# Side chains at the interface of a minibinder and a phage tail protein

This site asks a binder to cover exposed leucine, valine and proline side chains while accommodating the polar groups among them, which give up contact with water when buried. The target is a phage tail protein from Enterobacterales, possibly a single domain of it, and the binder is a helical miniprotein of 85 residues.

Target sequence: MNIYFYSASMNQFYPTVLLDAYRANGVLPDDIKPVDDDMALEFLGVPPEGMKRVVGSNGLPTWGMAN

Starting binder: NSGEKLSREEIRRYSRVIREFIFANAEKLSKIKDAEARKRKQDILLKLNKIADDEELEKKGGLAKRIYERVVKASKGELTIDEIL

The predicted pose of the binder on its target:
């Protein structure tokens, strides 16, 4: 089972263990998708210097320039 | 002190510790029979998940450090989850 889901619309990660809580509070995006644990751990981490997490063209997280 | 700048090392450490706390406590939510108490704890975990993001930690600065410190105390049983935020 995946540890996280990702929402491209929100550029945010949602722990699987909290999905029911997000849903009950009406704040769970309807575009969440499971993501590989390695991907989640990389893109929840500190970005490379001068970068930030952005939504890639494939709807998955990637690093982009932070200005 | 919201102007205090966190190092990259601090952001990584705070994020990891807060996320671990979220997972440990989310599993306990189903054991809370009082619906109002469960909802309060759910709300705190949802807010912590948003704070655990690196952009949010950086933005909060010294406040993030204080939240991190309270999470650490709560992990040791020295604070309740309700006292973190």

All structures here are computed, and each effect reflects a model's assessment of the interface, with nothing measured. Each round makes one change to the running best, initially the starting binder, and is compared with it.

1. What does R19W do in the binder's first helix? The variant is predicted to bind far more weakly. Arginine lies against target L44, whereas tryptophan leaves the model without a reliable complex. A rigid double ring may not fit where a flexible chain does.

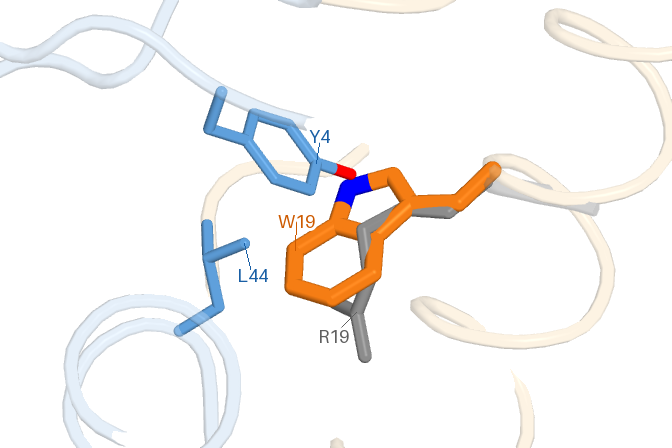
R19W laid onto the earlier pose near target Y4 and L44, with the old side chain gray, the new one orange and target residues blue. Here and below, any dashes link polar atoms that lie close in one sampled model; the description keeps to bonds found in a majority of the models.

2. How does A26L fare, further along that helix? It is also expected to bind much more weakly. Alanine touches target V17 and L18, and no dependable arrangement emerges with leucine, suggesting that this greasy spot has little spare room.

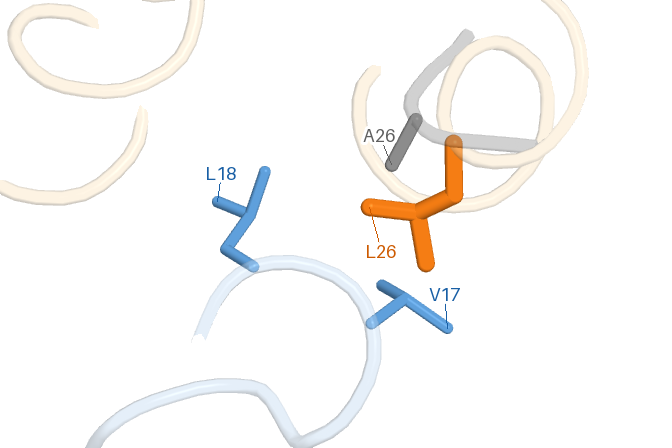
A26L laid onto the earlier pose, beside target V17 and L18.

3. What follows from R8L, early in the first helix? Predicted binding is about the same. Leucine keeps the contact with target V46 but gives up arginine's salt bridge to E49 and hydrogen bond to the P47 backbone. Binder K39 also loses its bond to target N25. These polar links may add little, and R8 stays.

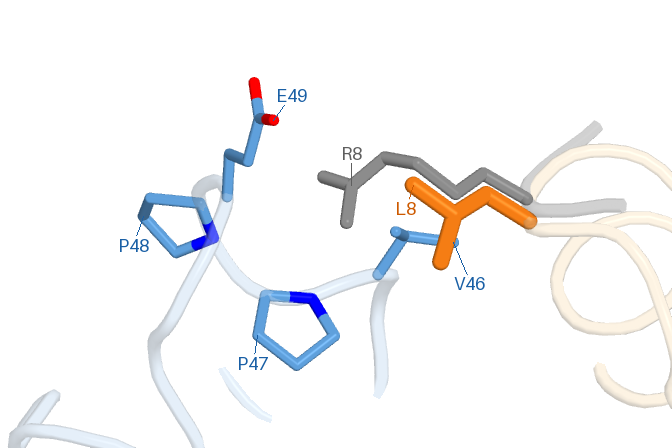
R8L with target V46, P47, P48 and E49.

4. What happens with N49V in the second helix? The design is predicted to bind more weakly. Asparagine rests on target P15 and hydrogen bonds to Y22 and the F13 backbone. Valine keeps only the P15 contact, probably leaving those polar groups without partners, and binder I22 loses touch with target L18.

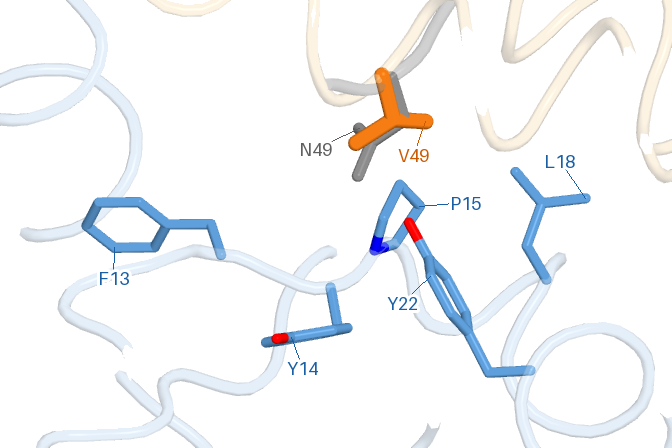
N49V among target F13, Y14, P15, L18 and Y22.

5. How does the second helix take L46Y? In the model, this variant binds far more weakly. Leucine nestles among target L18, A21, Y22 and N25, but the tyrosine version cannot be placed with confidence. Its ring is plausibly too large for the space.

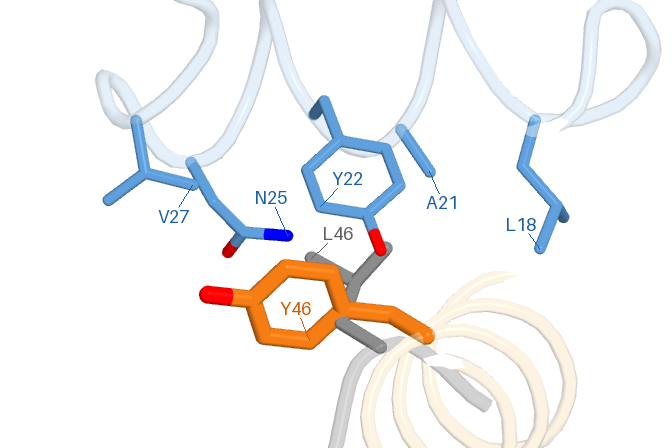
L46Y with target L18, A21, Y22, N25 and V27.

6. What comes of D53W, in the loop after the second helix? Computed binding hardly moves, so D53 stays. A salt bridge to target R53 gives way to packing against Q12, F13, L44 and R53. Elsewhere, binder A26 parts from target L18, and binder K39 from target N25. The gains and losses may cancel.

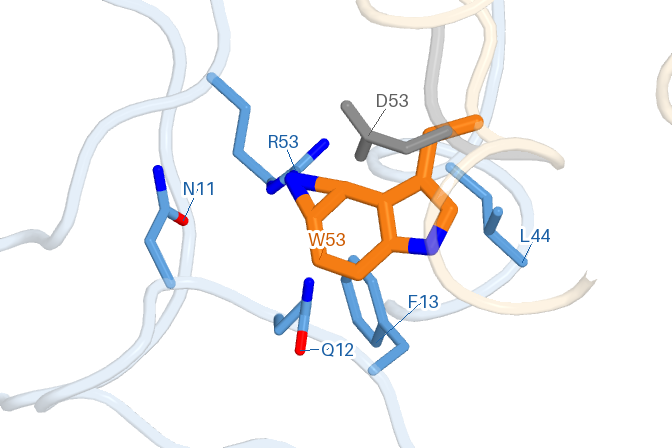
D53W with target N11, Q12, F13, L44 and R53.

7. What if the binder's L46 shrinks, as in L46A? The result is predicted to bind much more weakly, and its placement is uncertain. A lone methyl group presumably cannot fill the space that leucine occupies between target L18, A21, Y22 and N25.

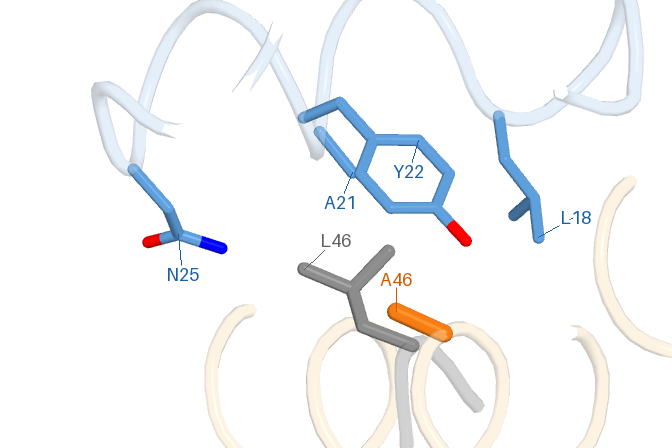
L46A facing target L18, A21, Y22 and N25.

8. How does the small, polar change L46S compare with the running best? It too is expected to bind far more weakly. No trustworthy complex shows serine replacing leucine's contacts. Although target Y22 and N25 can form hydrogen bonds, the position appears to need nonpolar bulk.

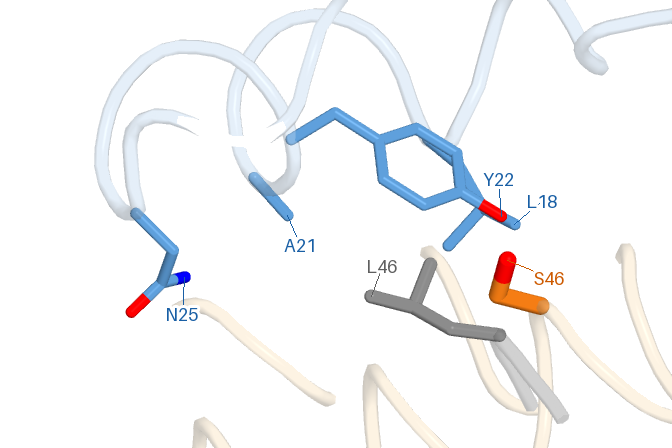
L46S facing target L18, A21, Y22 and N25.

9. What about L46I, which moves the side chain's branch point? This design is predicted to bind more tightly and becomes the running best. Isoleucine keeps target A21, Y22 and N25 but drops L18, and binder K39 loses its hydrogen bond to target N25. Those losses do not explain the gain; the same volume may simply fit better in this shape.

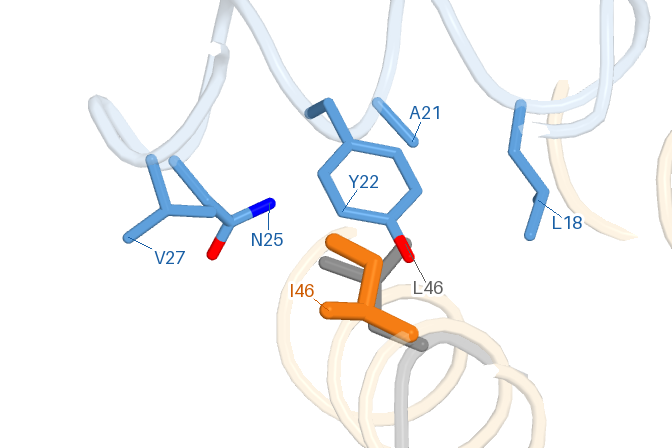
L46I with target L18, A21, Y22, N25 and V27.

10. What is the effect of K39S, earlier in the second helix? Modelled binding is essentially unchanged, and K39 is kept. Lysine now only grazes target N25, as does serine, so there seems to be little at stake.

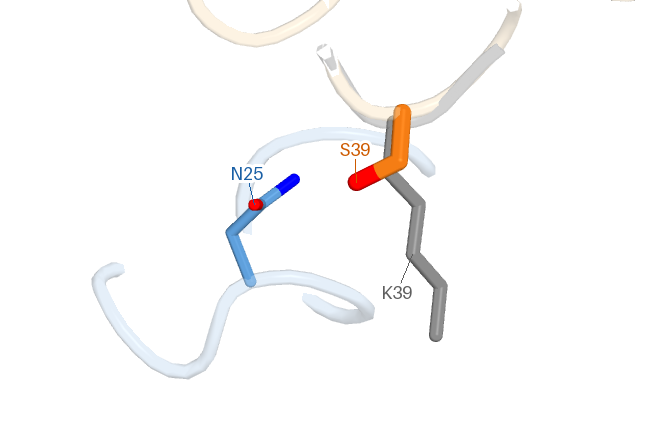
K39S near target N25.

11. Where does N49L lead? The variant is predicted to bind far more weakly, with no reliable bound structure. Leucine is close to asparagine in size but cannot hydrogen bond to target Y22 or the F13 backbone, which points to the amide as the important feature.

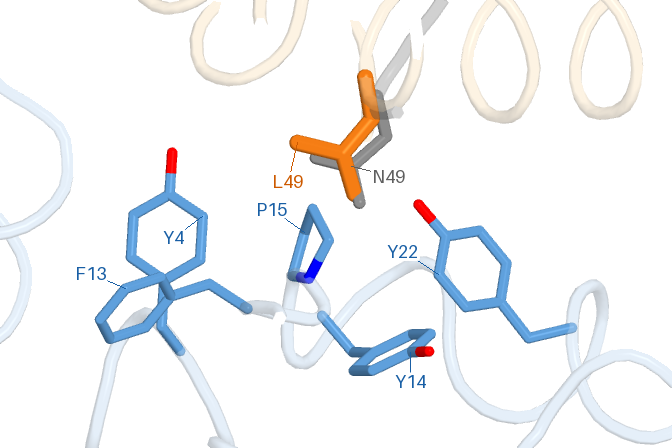
N49L among target Y4, F13, Y14, P15 and Y22.

12. What does A26E bring to the first helix? The binder is expected to bind more weakly. In the running best, alanine touches only target V17, while glutamate reaches L18 as well. That extra reach puts a larger, charged group against two nonpolar side chains, probably at a cost.

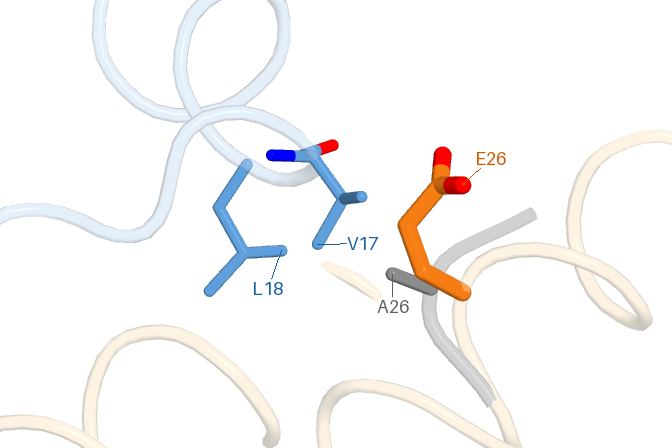
A26E beside target V17 and L18.

13. How does I46V, one carbon shorter, perform? By prediction, it binds much more weakly. Valine still meets target A21 and Y22 but falls short of N25. Since valine branches just as isoleucine does, branching alone seems insufficient without the volume.

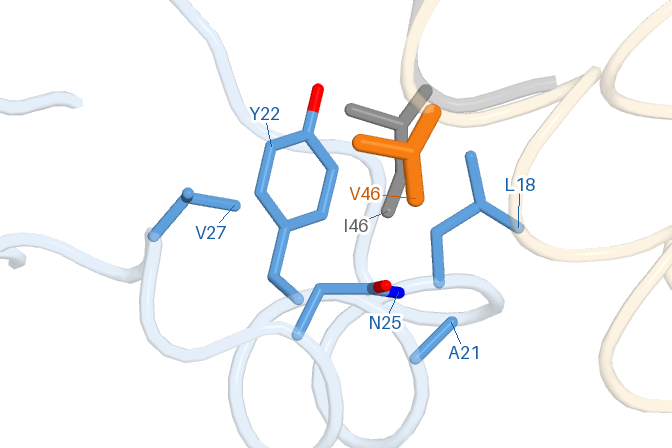
I46V with target L18, A21, Y22, N25 and V27.

14. What happens when N49T swaps the amide for a hydroxyl? The design is predicted to bind far more weakly. Threonine stays against target P15 but makes neither hydrogen bond, to F13 or to Y22. A polar group apparently needs asparagine's reach and geometry to serve here.

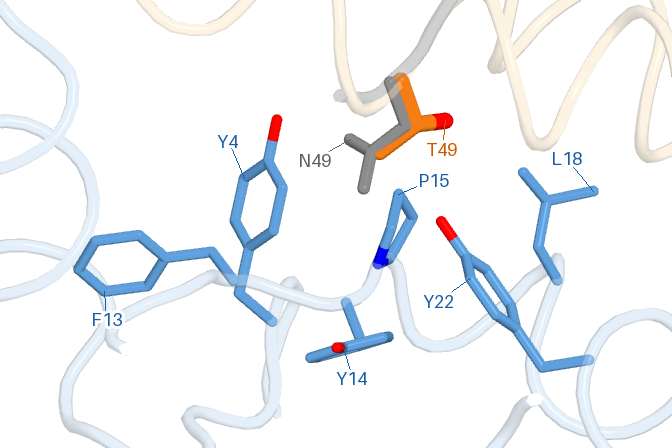
N49T among target Y4, F13, Y14, P15, L18 and Y22.

15. What does E55I do in the third helix? Predicted binding stays level, so E55 remains. Glutamate only brushes target K52, and isoleucine finds no lasting partner. Neighbouring binder E56 gains packing and a backbone hydrogen bond at target G45, with no evident net benefit.

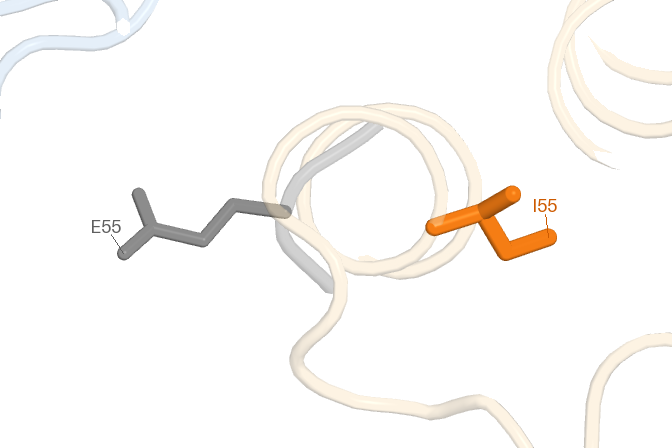
E55I with the old binder laid onto the new pose and no target residue close enough to draw.

16. How does the charge reversal D43R play out in the second helix? It is predicted to bind more tightly and joins L46I in the running best. Aspartate scarcely reaches target N25, whereas arginine lies against it and forms a hydrogen bond. Binder Q42 gains a bond to the same residue, so the benefit may come from engaging that amide with both side chains.

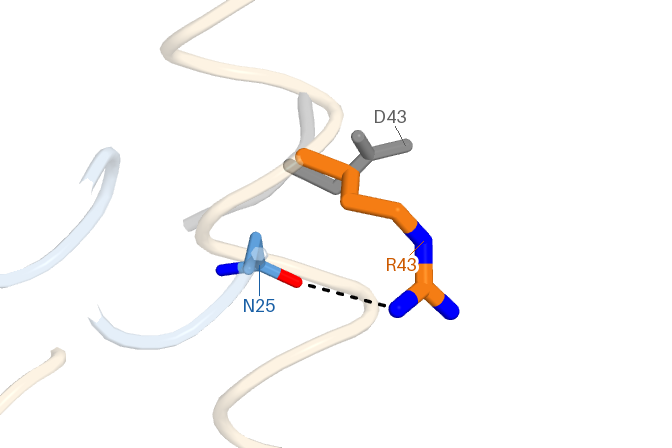
D43R beside target N25.

17. What results from L45H, also in the second helix? The model has this variant binding more weakly. Both side chains rest on target L18, so the contacts alone do not explain it. The polar histidine ring is probably a poorer companion for a leucine.

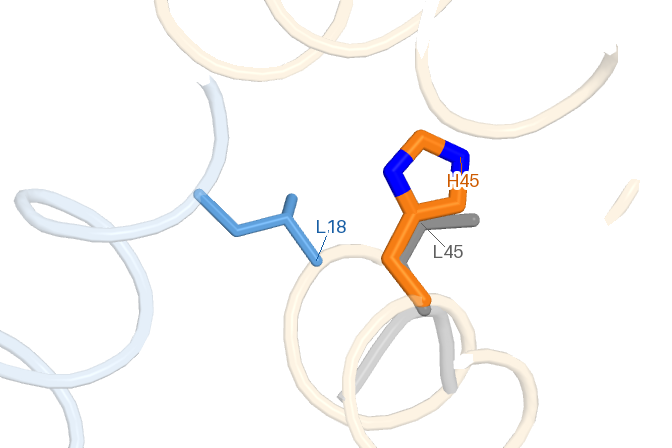
L45H beside target L18.

18. What about adding a hydroxyl with F23Y in the first helix? Expected binding is much the same, and F23 is retained. Both rings cover target I3, P15 and V17. Tyrosine gains a hydrogen bond to the target's I3 backbone but loses contact with Y4, perhaps an even trade.

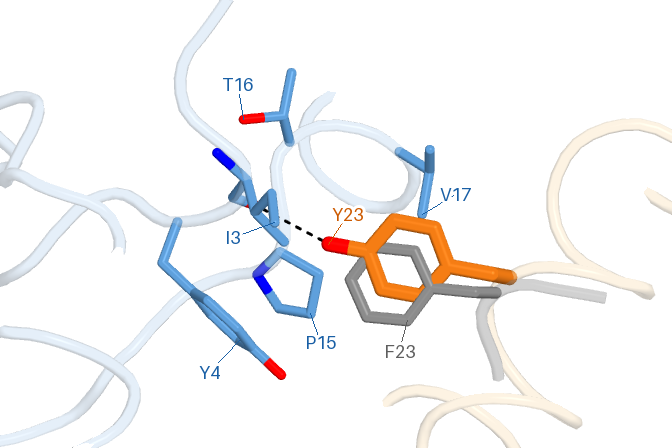
F23Y with target I3, Y4, P15, T16 and V17.

19. How does D54P fare at the start of the third helix? The design is predicted to bind more tightly, and the change is kept. Aspartate touches target G45 and V46 and hydrogen bonds to the V46 backbone; proline instead sits against L44 and V46. Binder I11 picks up contact with target V46, while binder I46 loses target N25. Proline's ring may suit this nonpolar patch and steady the helix's first turn.

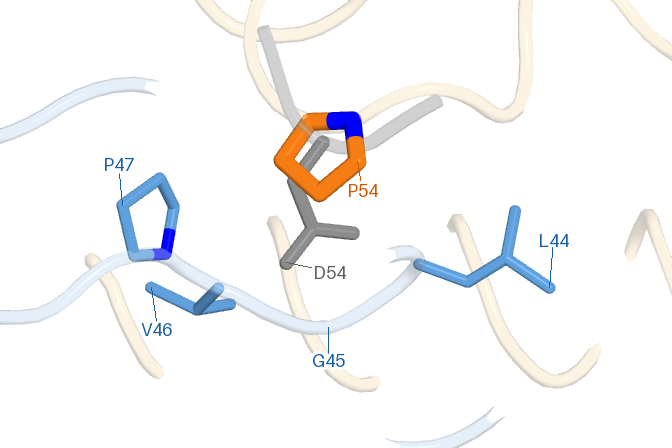
D54P with target L44, G45, V46 and P47.

The best design overall carries L46I, D43R and D54P. Its complex is modelled with confidence, and it is predicted to bind far more tightly than the starting binder.

Final binder: NSGEKLSREEIRRYSRVIREFIFANAEKLSKIKDAEARKRKQRILIKLNKIADPEELEKKGGLAKRIYERVVKASKGELTIDEIL

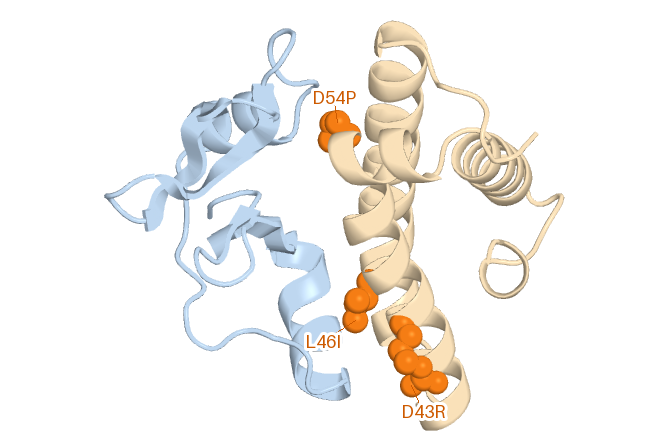
The final complex, with the target pale blue, the binder pale orange and the side chains changed by D43R, L46I and D54P as orange spheres.

For this target, the predictions favor an interface built around binder positions 46 and 49. Position 46 needs an aliphatic side chain of leucine's size against target A21 and Y22, with isoleucine the best tried; alanine, serine, valine and tyrosine all carry large penalties. Position 49 favors asparagine, which bonds to target Y22 and the F13 backbone, over valine, leucine or threonine.

Around that core, the predictions favor arginine at binder position 43 to reach target N25, and proline at binder position 54 against target L44 and V46. The target's V17 and L18 patch is best met by keeping binder A26 small and binder L45 nonpolar, so avoid bulk or charge at the first and histidine at the second. Avoid tryptophan in place of binder R19 as well. Binder position 23 accepts phenylalanine or tyrosine, and positions 8, 39, 53 and 55 each tolerate the one alternative tried. Added contacts alone do not ensure tighter predicted binding, which appears to depend more on matching size, shape and polarity to each patch.